# Fitting a minibinder around a tryptophan

A tryptophan on one helix of the target is the landmark of this binding site. The target is a G-D-S-L family lipolytic protein from Syntrophomonadaceae, possibly a single domain of it, and its partner is a 63-residue minibinder. Every structure here, and every gain or loss of binding, is computed rather than measured.

Target: MKRIVCLGDSLTYGFPYGPRTSWTTYLAEITGYEVINEGINGNTTGDMLRRFERSVLAHRPTHVVIMGGTNDVVWRESHDRIVDNLKRMVELAEANGIKPVLGLPIPIDDEEMERRLVRLREWIKAHAQAKNLPIIDFYSAFIDGNGNVIDSYFLDGAHPSRQGYEAMGRAIDPRVFDQGV

Starting binder: MPTPDPEEYDEFEARFRREHPGDPTAKELVEAFYIDQGAIDPDDDLSDHSQALYAFFQRLRRR

In silico complex, binder last:
Amino acid sequence: MKRIVCLGDSLTYGFPYGPRTSWTTYLAEITGYEVINEGINGNTTGDMLRRFERSVLAHRPTHVVIMGGTNDVVWRESHDRIVDNLKRMVELAEANGIKPVLGLPIPIDDEEMERRLVRLREWIKAHAQAKNLPIIDFYSAFIDGNGNVIDSYFLDGAHPSRQGYEAMGRAIDPRVFDQGV
Amino acid sequence: MPTPDPEEYDEFEARFRREHPGDPTAKELVEAFYIDQGAIDPDDDLSDHSQALYAFFQRLRRR
Repeated sequence: MKRIVCLGDSLTYGFPYGPRTSWTTYLAEITGYEVINEGINGNTTGDMLRRFERSVLAHRPTHVVIMGGTNDVVWRESHDRIVDNLKRMVELAEANGIKPVLGLPIPIDDEEMERRLVRLREWIKAHAQAKNLPIIDFYSAFIDGNGNVIDSYFLDGAHPSRQGYEAMGRAIDPRVFDQGV
Repeated sequence: MPTPDPEEYDEFEARFRREHPGDPTAKELVEAFYIDQGAIDPDDDLSDHSQALYAFFQRLRRR
């Protein structure tokens, strides 16, 4: 039986609705796996790293989905600090026999912040490729066929509507949790 | 529910950095300032205050 910890911020918690509306509940429903929502509103990657032991390791999961960086960008943290935190979390997972899965953060309705998130998403993709880690592309769930942000999927400039959380859940290819050889 | 005064923040930041050698993030500084001013309890779950902390940070940026 697979146990998946979903480590993140409000976008994992399911704000403002809560975990029952989060994409994590959709994942549990489609896979039948044990899914533990460790989303905490407002968390930065530093916050996530500081609680990694109690929030991830203590559950003894098979996999951890790590999605973070939006609040770091909102708080104007440097790119280098964000990526260092993500690297450390990946290393902690691997050192403990836990398979990391990296989520790409969703769009934000702020041009400067979105430019920083573009840079972060590109780094996450490159890092995952270099380490042969799976990705969940939550970002593309919010983009229509013309490349435009789907406004109805957002409640405000940063948080999903109920439709947005459903779209995030549907973006998950459950094969990212298959046992690799 | 007291809202901390942005005019007091700069002196607090300078003092905090002298007393706590490290590289605190902007969020850590605002959190520490709110605790120092008695606006939040250090034993609280800080996630309950994230909207207020962020709103204060935005006021600092607009100065």

The tryptophan is target W75. At the start, the binder surrounds it with K27 and V30 from helix 2 and L53, Y54 and F57 from helix 3. Each mutant is built from, and compared with, the best design so far, called the incumbent. Mutations are always in the binder, and the residues they touch are the target's.

## K27R+Y34F+Y54F

K27 forms a salt bridge with D47, hydrogen-bonds to the G42 backbone and leans on W75. Y54 touches V74 and W75, while Y34, in helix 2, has no steady partner. Good idea or bad idea for binding?

Good idea: predicted affinity rises sharply, and this becomes the incumbent. The pose shifts, R27 keeps D47 and W75, F54 adds N71, and F34 stays uninvolved. Binder E28 and D45 gain salt bridges to R81 and R54, respectively, while binder D23 loses R81. The new seating may explain the gain, but no single mutation can claim it.

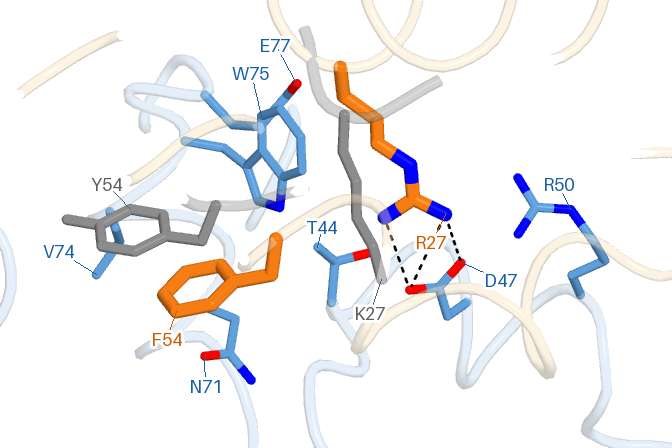
K27R and Y54F, old side chains gray and new ones orange, with target D47, N71, V74 and W75 in blue. The close-ups each come from a single predicted structure, whose polar contacts are dashed; the text counts only contacts that most of the models share.

## R27K+S50R+F54N

R27 pairs with D47, and F54 lies against N71, V74 and W75. S50, in helix 3, hydrogen-bonds to N41 and N43 in a target loop. Do these mutations favor or disfavor complex formation?

They strongly disfavor it in the prediction, which finds no reliable pose. Arginine probably crowds the loop, and asparagine gives up nonpolar packing.

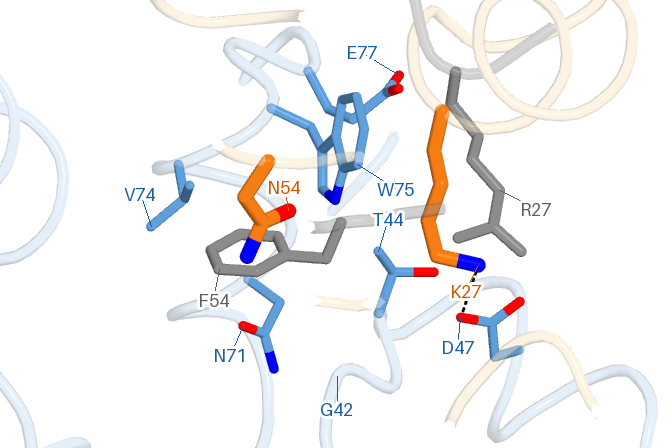
R27K and F54N with target D47, V74 and W75.

## Q51W+F57V

In helix 3, Q51 hydrogen-bonds to N41 and F57 rests on W75. How does this mutant compare with the incumbent?

It is predicted to bind far worse, with no settled placement. Tryptophan may be too bulky beside the loop, or valine too short to cover W75.

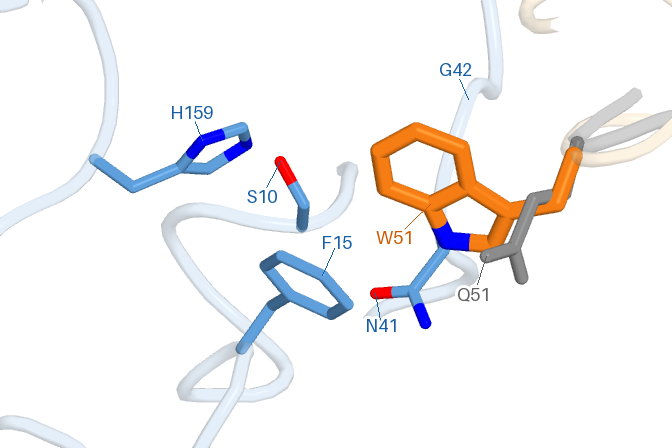
Q51W overlaid beside target F15, N41 and G42.

## R27W+D45Y+F54Y

R27 and the binder loop residue D45 form salt bridges with D47 and R54, and F54 sits against V74 and W75. Does this mutant hold on any differently?

Yes, it loses much of its modelled hold. The binder adopts a different pose, with W27 on I40 and N41, Y54 on F15 and H159, and Y45 grazing Y13. Removing both charge pairs plausibly unmoors it.

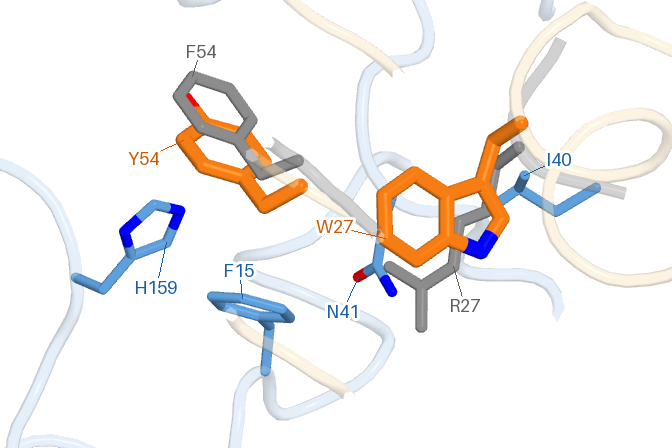
R27W and F54Y overlaid beside target F15, I40, N41 and H159.

## A26L+F57L

A26, in helix 2, and F57 both touch W75. Should a pair of leucines count as a gain of binding?

No, computed binding falls steeply, and no dependable pose emerges. Leucine is hydrophobic, so shape may matter here as well as greasiness.

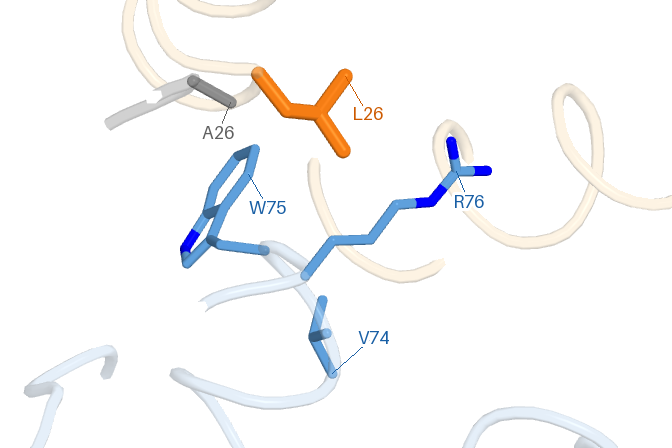
A26L with target V74, W75 and R76.

## R27K+S50G+Q51H

R27 pairs with D47, while S50 and Q51 hydrogen-bond to the N41–N43 loop. Is binding better after these mutations, or not?

Not better: it is expected to be much worse, and the pose is uncertain. Glycine lacks serine's hydroxyl and tends to loosen helices, making it a plausible contributor.

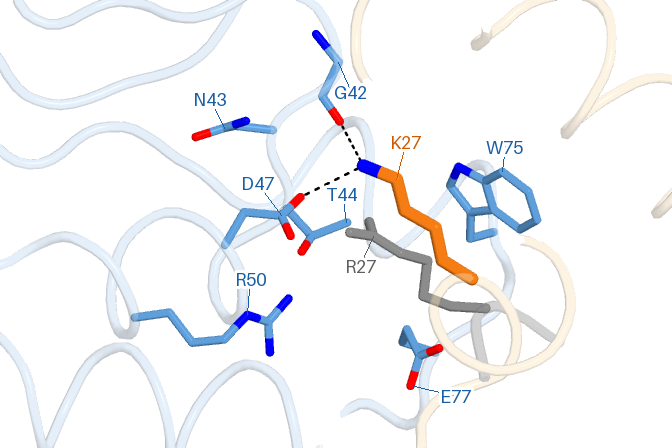
R27K with target G42, D47 and W75.

## L46I+S50H+Q51D

L46, in helix 3, only brushes D47 and R50, whereas S50 and Q51 grip the loop. Is changing all three a good idea?

Bad idea: predicted binding drops sharply, leaving no clear pose. Histidine may not fit serine's spot, and the shorter, charged aspartate may mimic glutamine poorly.

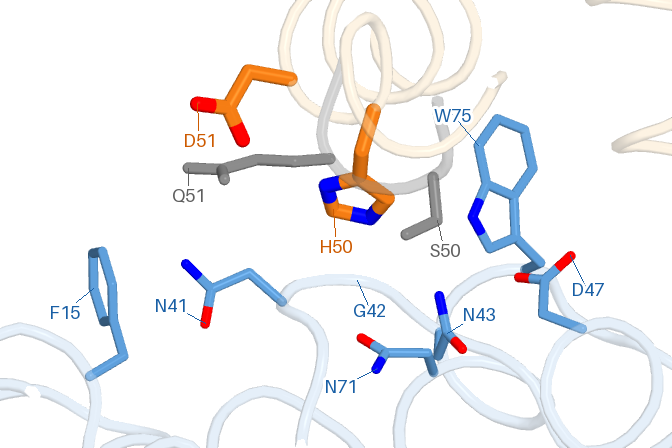
S50H and Q51D with target N41, G42 and N43.

## A26Y+F57Y

A26 and F57 each contact W75. Do two tyrosines favor or disfavor the complex?

They favor it in the model, and the mutant becomes the incumbent. Y26 lies against W75 and R76. Y57 covers V74 and W75 and hydrogen-bonds to the V74 backbone, although binder T25 loses its hydrogen bond to E77. Broader coverage around the tryptophan probably helps, with either tyrosine or both responsible.

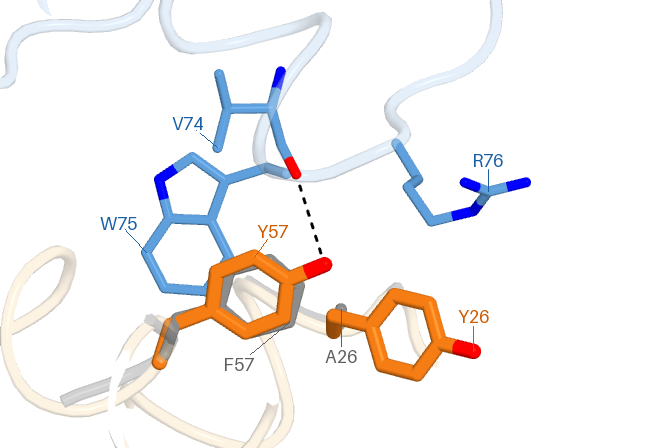
A26Y and F57Y with target V74, W75 and R76.

## Y57V+R61F

Y57 contacts V74 and W75, while R61, further along helix 3, skims V74 and M113. How does this mutant measure up to the incumbent?

Its computed binding is far worse, without a trustworthy pose. Valine loses both ring and hydroxyl, and a ring at 61 apparently cannot compensate.

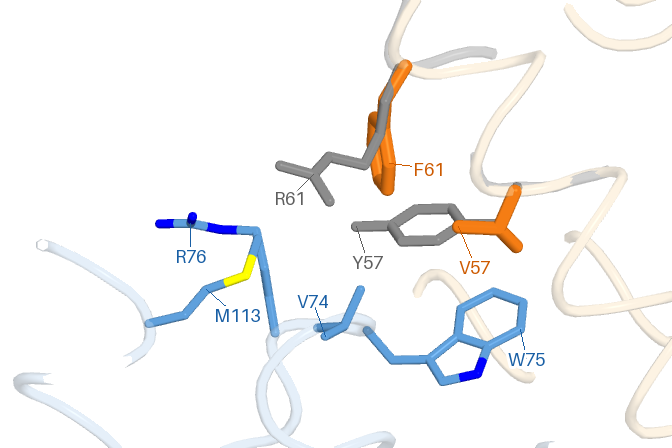
Y57V and R61F overlaid beside target V74, W75, R76 and M113.

## A39L+F54V

A39 sits in a binder loop with no lasting target contact, and F54 touches V74 and W75. Does the swap change the binder's hold?

Yes, it is predicted to hold on better, and both mutations carry forward. V54 keeps the same partners, and L39 finds none. Binder Q58 now touches V74, but Q51 loses a hydrogen bond to N41 and Y57 loses its bond to V74. These contacts do not readily explain the gain.

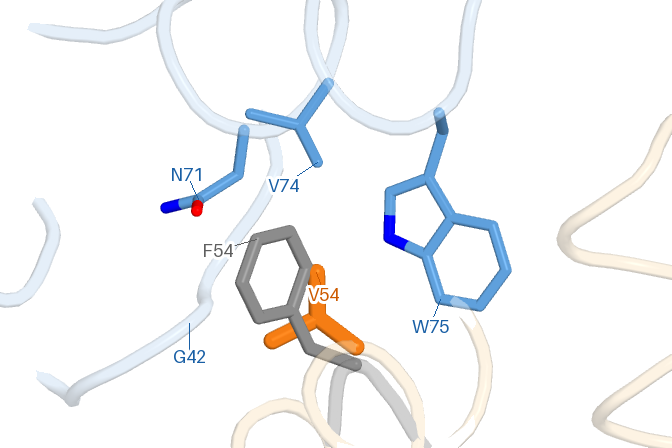
F54V with target N71, V74 and W75.

## Y26P+S50F+V54F

Y26 covers W75 and R76, S50 bonds to the loop, and V54 meets V74 and W75. Is this a gain-of-binding mutant?

No, it shows a large predicted loss. The pose shifts, P26 hardly reaches W75, and F54 touches only V74. F50 presses against F15, N41 and G42 without serine's hydrogen bonds. Binder R61 gains a salt bridge to E112 as D45 loses its own to R54. The new packing seems a poor substitute for the polar contacts.

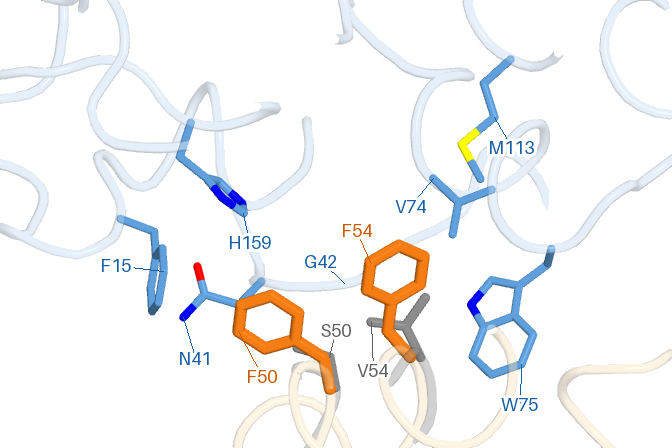
S50F and V54F overlaid beside target F15, N41, G42 and V74.

## Q51P+Y57T

Q51 shares a backbone-to-backbone hydrogen bond with N41, and Y57 rests on V74 and W75. Is binding better afterward?

No, it is modelled as far worse, with no convincing pose. Proline lacks a backbone NH and can distort a helix, while threonine removes a ring. Either could be responsible.

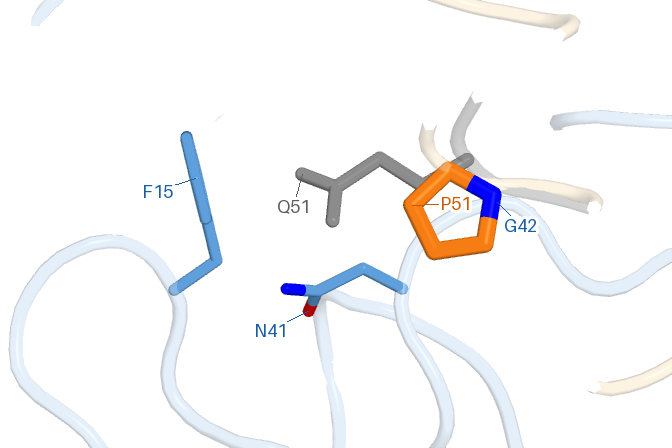
Q51P with target F15, N41 and G42.

## Y26F+S47D+R61Q

Y26 touches W75 and R76. S47, in helix 3, makes a backbone hydrogen bond with N43 and contacts D47. R61 now bonds to the V74 backbone, close to the like-charged R76. Good idea or bad?

Bad: expected affinity falls a long way, and the placement is unresolved. An aspartate facing target D47 suggests charge repulsion, though the other mutations may contribute.

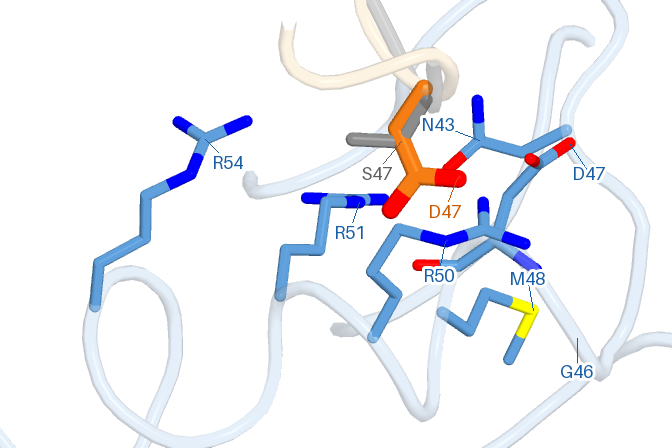
Binder S47D overlaid beside target N43, D47 and R51.

## Y26N+S50E

Y26 lies on W75 and R76, and S50 bonds to N41 and N43. Is complex formation favored or disfavored?

Heavily disfavored, by prediction. N26 finds hydrogen bonds to W75 and E77, and binder D23 regains R81. But E50 merely touches G42, and binder D45 and S47 lose their partners. Glutamate may push that end of helix 3 away from the target.

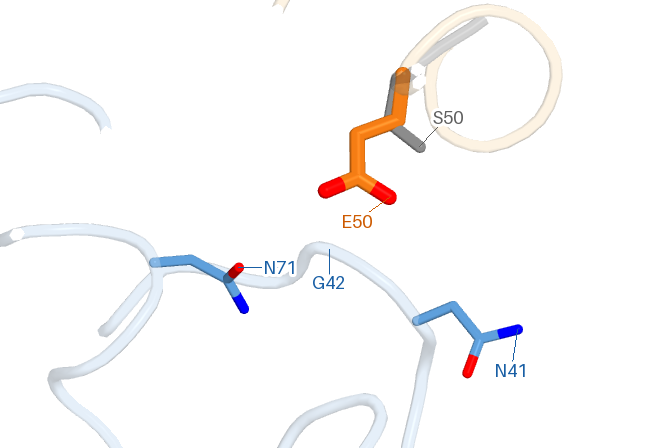
S50E overlaid beside target N41, G42 and N71.

## S47N+S50R

Both serines hydrogen-bond with N43, and S50 also reaches N41. How do larger side chains compare with the incumbent?

The mutant is predicted to bind much worse, and no firm pose appears. Space along this loop is probably too tight.

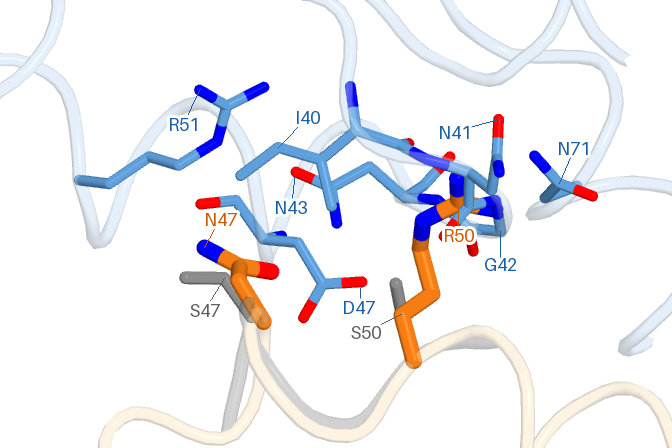
S47N and S50R overlaid beside target N41, N43 and D47.

## What this target wants

The best design overall carries A26Y+K27R+Y34F+A39L+Y54V+F57Y. Its interface is confidently modelled, and its predicted binding is far better than the starting binder's.

Final binder: MPTPDPEEYDEFEARFRREHPGDPTYRELVEAFFIDQGLIDPDDDLSDHSQALVAFYQRLRRR

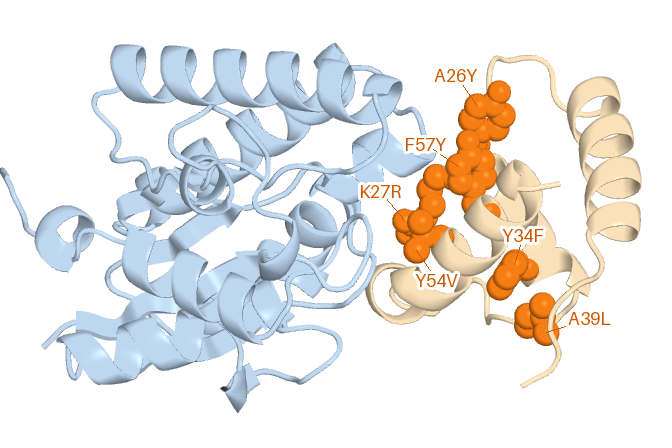
The final complex, target pale blue and binder pale orange, with side chains that differ from the start as orange spheres.

The predictions favor a collar around target V74 and W75: tyrosines at binder positions 26 and 57, supported by V30, L53 and a nonpolar residue at 54, where valine suffices. Along the target's N41–N43 loop, they favor small serines at 47 and 50, with glutamine at 51. Around the edges, they favor complementary charges: binder R27 against target D47, E28 against R81, and D45 and D48 against R54.

The predictions argue against replacing S50 or Q51, removing the ring at 57, or placing an acid opposite target D47, since every mutant doing so fares far worse. Mutations always come in groups here, so each preference at a single position remains an inference.